# Designing a nanobody against an antibiotic biosynthesis monooxygenase

The target is an antibiotic biosynthesis monooxygenase from Terriglobia.

Target sequence: MIVLKVDMVVKPGTEEKCREYIHILQENSRQEPGCMLYIGHQSTEDSRKFMFYEQYRDHAALEAHRNAPYFQQYVNAGLDTIMEERSRDLYRAVE

Starting nanobody, numbered sequentially along the chain: QVQLVESGGGLVQAGGSLRLSCAASGFTISDAITWWYRQAPGKEREWVAAIDDGGDSTWYADSVKGRFTISRDNAKNTVYLQMNSLKPEDTAVYYCNVLLKITKNYAKSYWGQGTQVTVSA

Modelled complex:
Amino acid sequence: MIVLKVDMVVKPGTEEKCREYIHILQENSRQEPGCMLYIGHQSTEDSRKFMFYEQYRDHAALEAHRNAPYFQQYVNAGLDTIMEERSRDLYRAVE
Amino acid sequence: QVQLVESGGGLVQAGGSLRLSCAASGFTISDAITWWYRQAPGKEREWVAAIDDGGDSTWYADSVKGRFTISRDNAKNTVYLQMNSLKPEDTAVYYCNVLLKITKNYAKSYWGQGTQVTVSA
């Protein structure tokens, strides 16, 4: 099991659009057999800061997520159009 | 130093055409997703066209679909916006924006200074 943490700052005035994209991505990602958890978050201190917490069975499941048909539409042509900056970090549970 | 410089704006009559250029320096334009945005006075900035880092996929806002074409010349490190059948409502400052992968784990947005397009009735 691997965890992907995505931290984002969106362009000013795009916060509602970001929430809309998050809702769509959550609904589609929950249907992936290898996606164990997918939750978007908005910061309580800075409305432009968002975070995804994602869990995948393995790296192949993460790759399947990145190749999903809705990824192009809602990430590449969606979130990326409103992005000021983004970081992605992979984690493994401490057993 | 990452830099984007737009050019090709100007005054044109409705129905006319313009071609905007966004020249990149300090990075390879094909390592980034590129958008054209526009901002009319008193309005929010909105994207109108996008081209992916591979150059094979393009997207357009409904308001410009069929009239605007985004393209890229990797040898010149430049992205273009061909604007045809221009309307007064296309009047805006047009900006080039990229989302550049700084590392495999981090990407950041960069903007040009903008070029004015004015479409007279």
């Amino acid at each position: 099991m691997i965890v992907l943490k995505v931290d984002m700052v969106v362009k000013p005035g795009t916060e509602e659009k970001c929430r809309e994209y998050i809702h769509i991505l959550q609904e589609n990602s929950r249907q992936e057999p290898g996606c164990m958890l997918y939750i978007g978050h908005q910061s309580t201190e800075d409305s432009r800061k968002f975070m995804f917490y994602e869990q995948y069975r393995d790296h192949a499941a993460l790759e399947a997520h990145r190749n999903a048909p809705y990824f192009q539409q809602y990430v590449n042509a969606g979130l990326d159009t409103i992005m000021e900056e983004r970081s992605r970090d992979l984690y493994r549970a401490v057993e | 130093q990452v830099q984007l410089v737009e050019s090709g704006g100007g005054l044109v009559q409705a129905g006319g055409s313009l071609r905007l250029s966004c020249a990149a320096s300090g990075f390879t334009i094909s390592d980034a997703i590129t958008w054209w945005y526009r901002q009319a006075p008193g309005k929010e900035r909105e994207w109108v066209a996008a081209i992916d880092d591979g150059g094979d996929s393009t997207w357009y806002a409904d308001s410009v679909k069929g009239r605007f074409t985004i393209s890229r010349d990797n040898a010149k490190n430049t992205v273009y916006l061909q604007m045809n059948s221009l309307k007064p409502e296309d009047t805006a400052v047009y900006y080039c924006n990229v989302l550049l992968k700084i590392t495999k784990n981090y990407a950041k947005s960069y903007w040009g200074q903008g070029t004015q397009v004015t479409v007279s009735a």

All structures and binding changes described here are a model's predictions, not experimental observations.

Round 1. N97Y and Y106E, both in the binder's CDR3, make predicted binding weaker. In the parent sequence, Asn97 hydrogen-bonds to the target's Lys11, while Tyr106 hydrogen-bonds to Glu85 and lies against Glu85 and Ser87 on a target strand. The model cannot place the variant reliably. Glutamate may be repelled by Glu85, and tyrosine may be too large to replace Asn97, but the two effects cannot be separated.

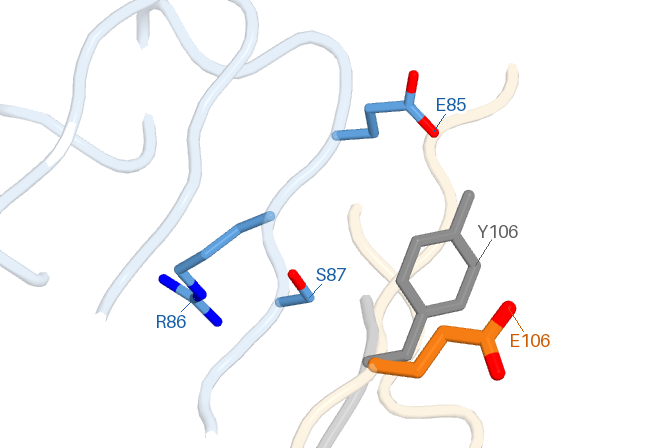
Y106E, laid onto the parent's pose near the target's Glu85, Arg86 and Ser87, with the old side chain gray, the new one orange and target residues blue. In every panel, a dashed line is a polar contact in that particular model; some don't hold up in repeat predictions, and the text doesn't count them.

Round 2. The pair N97W and S109K is disfavored by the calculation, and its position on the target is uncertain. Tryptophan removes the small amide that meets the target's Lys11. The binder's Ser109, in CDR3, rests against the target's Glu84 and shares a backbone hydrogen bond with it. Lysine could complement that acid, but either new side chain may need more room than is available.

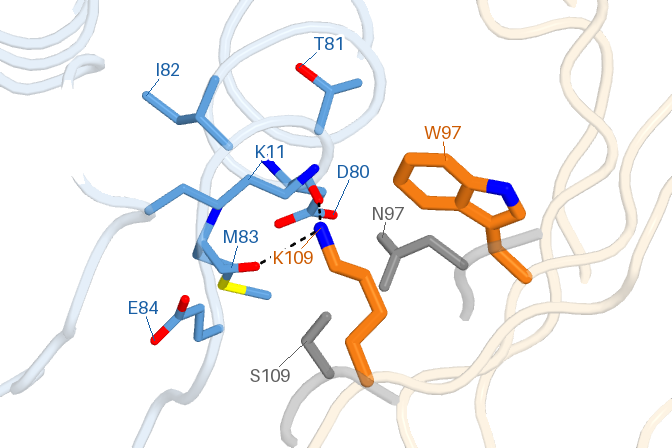
S109K and N97W beside the target's Lys11 and the stretch from Asp80 to Glu84.

Round 3. With Y106A alone, predicted affinity is lower and no dependable pose emerges. Alanine can supply neither the tyrosine's hydrogen bond to the target's Glu85 nor its broad contact with Glu85 and Ser87. The side chain evidently matters, although removing ring and hydroxyl together does not tell us which is needed.

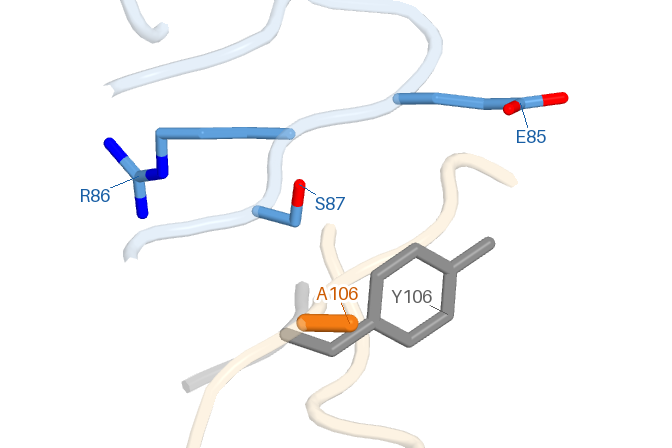
Y106A with the target's Glu85, Arg86 and Ser87.

Round 4. I33V in CDR1 and D52M in CDR2 leave predicted binding about the same. Valine gives up the isoleucine's faint contact with the target's Asp80, while methionine grazes Asn76, where aspartate had no lasting partner. The binder shifts: its Tyr37 now leans on the target's Lys11, its Ser109 gains a hydrogen bond to the Glu84 backbone, and its Trp47 leaves Thr81. These exchanges appear to cancel, and the parent sequence stays.

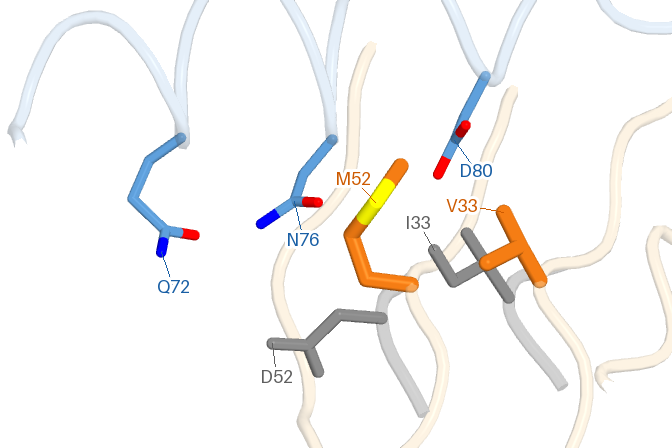
D52M and I33V with the target's Gln72, Asn76 and Asp80.

Round 5. The CDR3 mutation N105S comes out behind in the prediction. The binder's Asn105 lies against the target's Arg88, and their backbones share a hydrogen bond. Serine has the same backbone atoms, yet the model no longer finds a convincing fit. Asparagine may help shape the loop so that this bond can form.

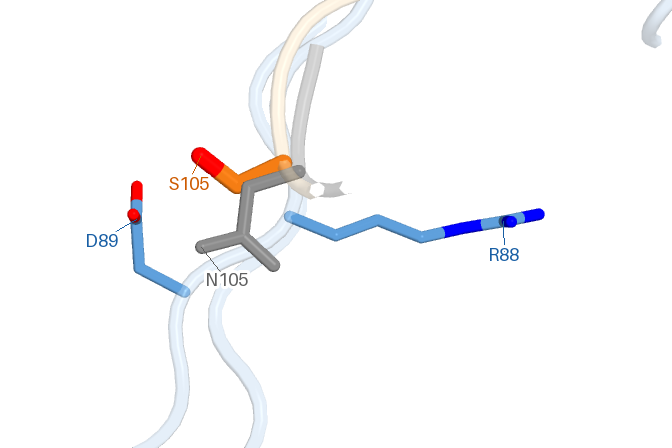
N105S next to the target's Arg88 and Asp89.

Round 6. Combining N97Y with N105Q makes the nanobody less likely to bind, by the model, and leaves its placement unresolved. The two asparagines normally engage the target's Lys11 and Arg88, respectively. Glutamine keeps the amide but carries it one carbon farther out, which might disturb the loop. Tyrosine at 97 could equally be responsible, since it also appears in round 1.

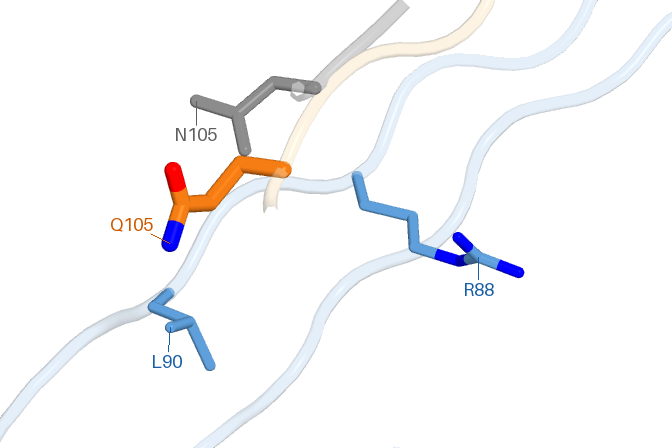
N105Q next to the target's Arg88 and Leu90.

Round 7. W35F, in CDR1, makes predicted binding stronger. Both the old tryptophan and the new phenylalanine sit against Asp80 and Thr81 in a helical part of the target. With the same partners before and after, the contacts do not explain the gain, though a smaller ring may settle more comfortably there. This variant becomes the parent sequence.

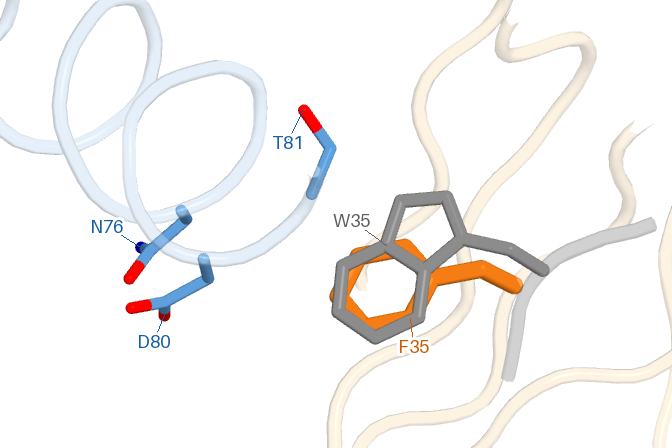
W35F with the target's Asn76, Asp80 and Thr81.

Round 8. For N105K with Y106F, predicted affinity is much lower, and the model gives no trustworthy arrangement of the complex. Lysine puts a positive charge where Asn105 makes its backbone bond to the target's Arg88, itself positive. Phenylalanine keeps the ring at 106 but cannot hydrogen-bond to the target's Glu85. This round alone cannot apportion the loss.

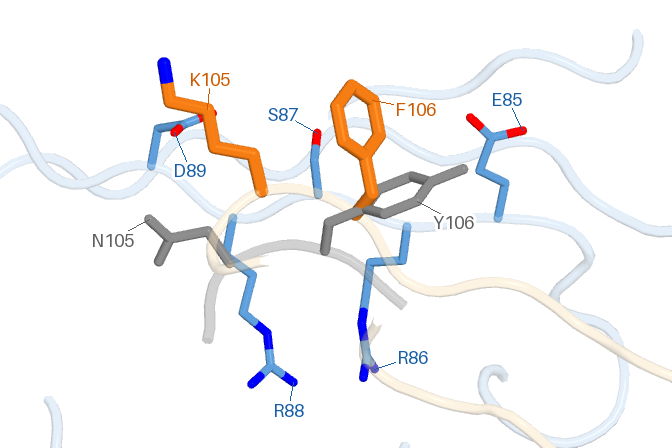
N105K and Y106F, laid onto the parent's pose along the target's Glu85 to Asp89.

Round 9. Y106F together with its CDR3 neighbor A107D is favored by the calculation. Phe106 gives up the hydrogen bond to the target's Glu85 but spreads across Glu85, Arg86 and Ser87. Asp107 keeps alanine's backbone bond to Arg86 and adds salt bridges to Arg86 and Arg88, while the binder's Lys108 gains one to Glu85.

Side chains along a strand point in alternating directions, so an acid at 107 can meet both arginines. That charge matching plausibly helps, though neither mutation is tested alone. The hydroxyl at 106 is dispensable here, which casts suspicion on N105K in round 8. Both mutations join the parent sequence.

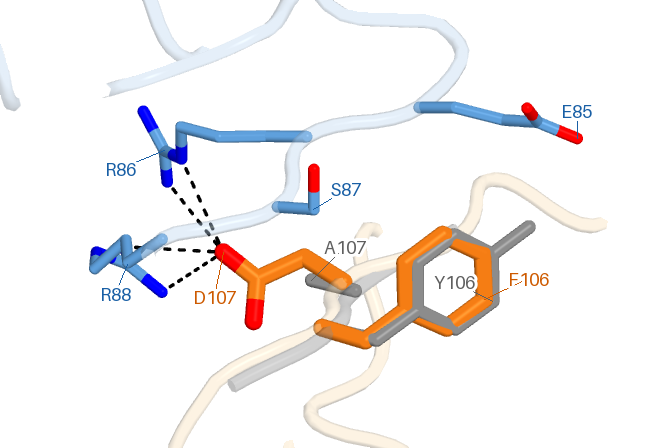
Y106F and A107D with the target's Glu85, Arg86, Ser87 and Arg88.

Round 10. N97K plus S109K falls far behind in the prediction, with no reliable binding position. The first replaces a neutral hydrogen-bond partner of the target's Lys11 with a like charge. The second puts a long side chain where serine fits against Glu84. Repulsion and crowding are both reasonable explanations, and any attraction to Glu84 appears insufficient to offset them.

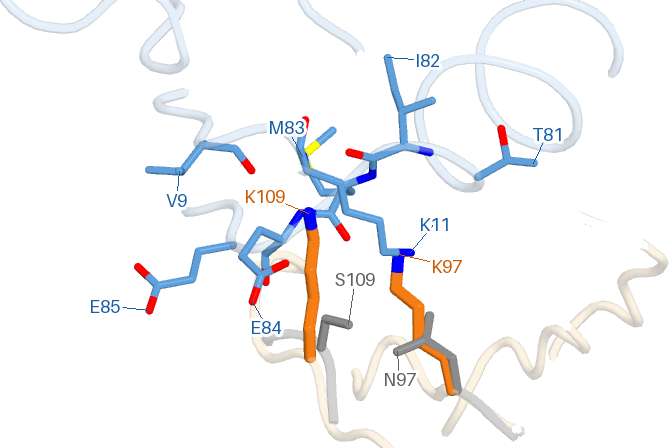
S109K and N97K, laid onto the parent's pose near the target's Lys11 and Thr81 to Glu85.

Round 11. F35V and the CDR3 mutation K108D make predicted binding much weaker, and the pose becomes uncertain. Valine is probably too short to cover the target's Asp80 and Thr81 as phenylalanine does. Aspartate at 108 turns a salt bridge with the target's Glu85 into a potential repulsion. Either could account for the loss.

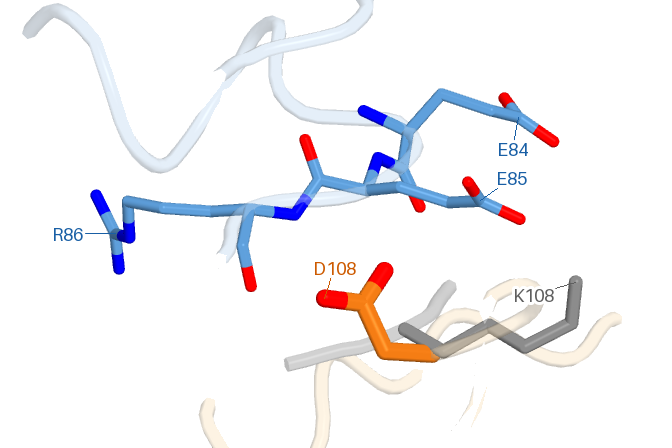
K108D, laid onto the parent's pose beside the target's Glu84, Glu85 and Arg86.

Round 12. K101R leaves predicted affinity essentially unchanged. Although this position is in CDR3, neither lysine nor arginine makes lasting contact with the target. Exchanging one positive side chain for another away from the interface offers little to gain or lose, and the parent sequence keeps Lys101.

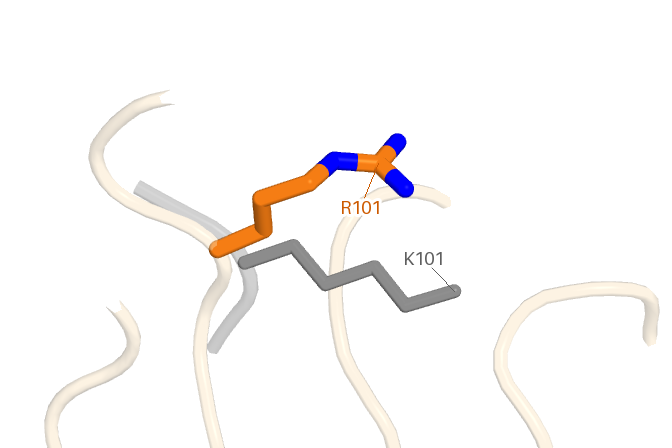
K101R, with no target residue near enough to be drawn.

Round 13. With D107Y and S109L, the nanobody is far less likely to bind, by the model, which cannot settle on a placement. Tyrosine lacks the charge that links the binder's Asp107 to the target's Arg86 and Arg88, and leucine adds nonpolar bulk beside Glu84. Both positions also bond to the target through their backbones, so larger side chains might pry the chains apart.

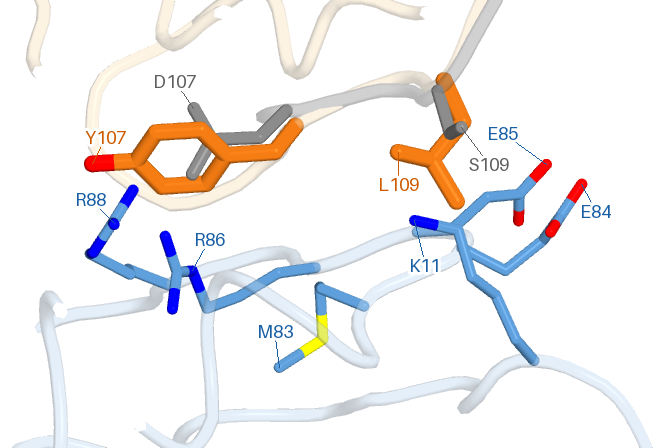
D107Y and S109L, laid onto the parent's pose near the target's Glu84, Arg86 and Arg88.

Round 14. F35W, which restores the original tryptophan, is disfavored by the calculation. The ring still lies on the target's Asp80 and Thr81, and the binder's Trp59 even gains contact with Gln72. An added contact therefore need not mean a better design. Together with round 7, this supports phenylalanine at 35 in two different sequence backgrounds.

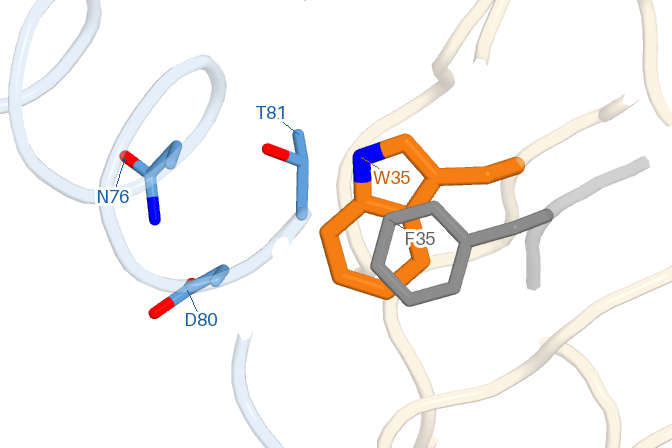
F35W with the target's Asn76, Asp80 and Thr81.

Round 15. Predicted affinity drops sharply with L99I and S109I, and no dependable pose remains. The binder's Leu99, in CDR3, nestles against the target's Asp80 and Met83, while Ser109 meets Glu84. Isoleucine branches right beside the backbone, so it may fit poorly at 99 despite matching leucine in size. At 109, it is again a larger residue replacing serine.

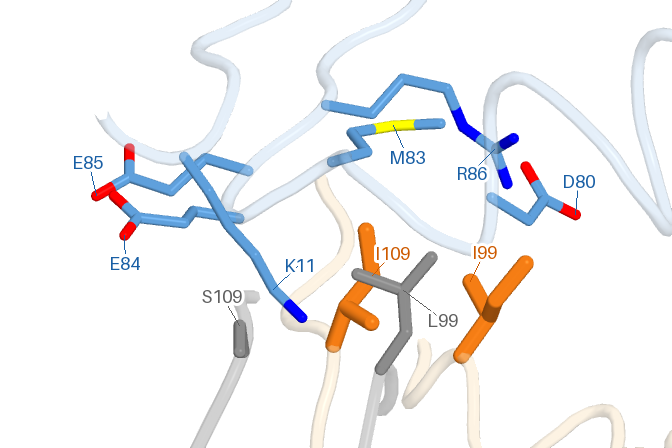
S109I and L99I near the target's Lys11, Asp80, Met83 and Glu84.

Round 16. S57E in CDR2, paired with L99P, comes out far behind in the prediction and cannot be placed with confidence. The binder's Ser57 only brushes the target's Gln72, whereas Leu99 has firmer contact with Asp80 and Met83. Proline loses leucine's reach and restricts the backbone, making it the likelier cause, although the added acid cannot be cleared.

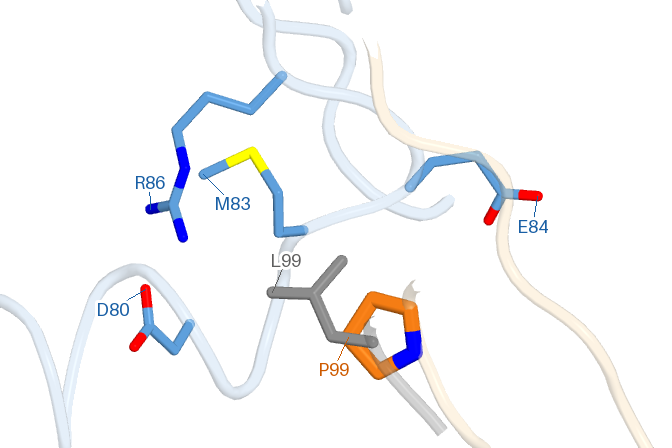
L99P, laid onto the parent's pose near the target's Asp80, Met83, Glu84 and Arg86.

Round 17. D107N and K108Y are strongly disfavored by the calculation, and the binding arrangement is unclear. Asparagine resembles aspartate in shape but cannot form its salt bridges to the target's Arg86 and Arg88. Tyrosine likewise cannot replace lysine's salt bridge to Glu85. The result suggests that charge matters along this strand, without showing which position matters more.

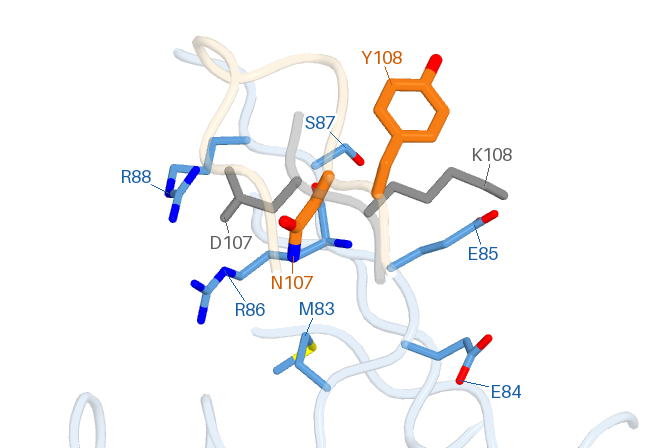
D107N and K108Y, laid onto the parent's pose along the target's Met83 to Arg88.

Round 18. T34S in CDR1 and S57K in CDR2 make predicted binding stronger. Neither threonine nor serine at 34 keeps contact with the target, and Lys57 only skims the target's Gln72, as serine did. The contacts offer no explanation for the gain, and neither mutation can be credited separately. Both are kept.

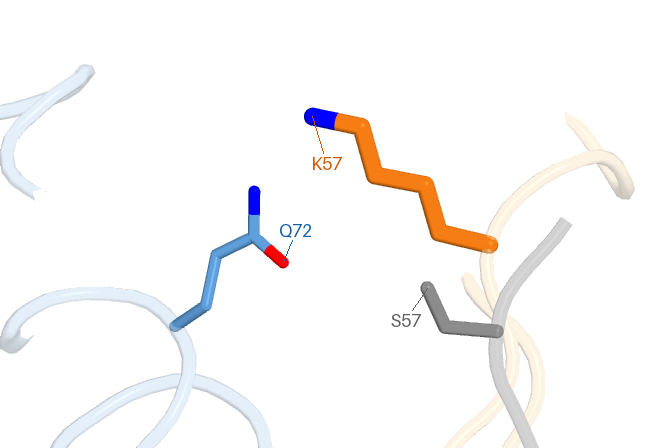
S57K beside the target's Gln72.

The best design overall carries T34S, W35F, S57K, Y106F and A107D. It comes out far ahead of the starting nanobody in the prediction, with a confidently modelled interface.

Final sequence: QVQLVESGGGLVQAGGSLRLSCAASGFTISDAISFWYRQAPGKEREWVAAIDDGGDKTWYADSVKGRFTISRDNAKNTVYLQMNSLKPEDTAVYYCNVLLKITKNFDKSYWGQGTQVTVSA

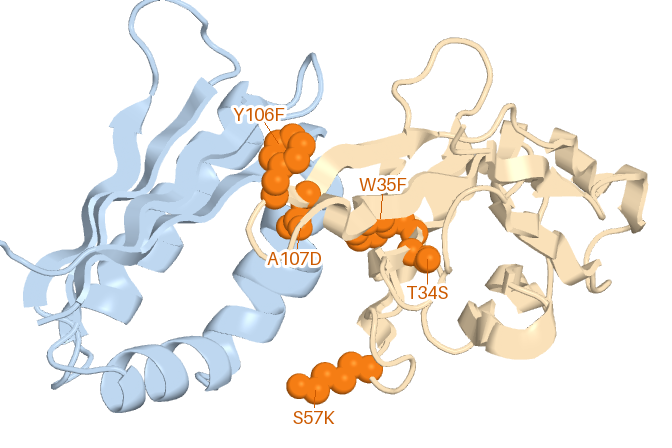
The final complex, with the target pale blue, the binder pale orange and side chains that differ from the start as orange spheres.

The predictions favor a CDR3 that runs along the target's strand from Glu84 to Arg88, held by backbone hydrogen bonds from binder positions 105, 107 and 109. They favor asparagine at 105, an aromatic ring at 106, an acid at 107 facing Arg86 and Arg88, a positive side chain at 108 facing Glu85, and a small serine at 109.

The target's helical surface is covered by the binder's aromatic residues: Phe35 on Asp80 and Thr81, Trp47 on Thr81, and Trp59 on Asn76 and Ala77, with Tyr37 hydrogen-bonding to the Thr81 backbone. Phenylalanine is preferred to tryptophan at 35. Nearby, the binder's Leu99 meets the target's Met83, while its Asn97 and Trp111 engage Lys11.

The predictions argue most directly against stripping the ring from 106 or shortening Asn105 to serine. They also discourage bulk at 97 or 109, a positive charge at 97 or 105, replacing Leu99, and losing the charges at 107 and 108, although those cautions rest on paired mutations whose individual effects remain uncertain.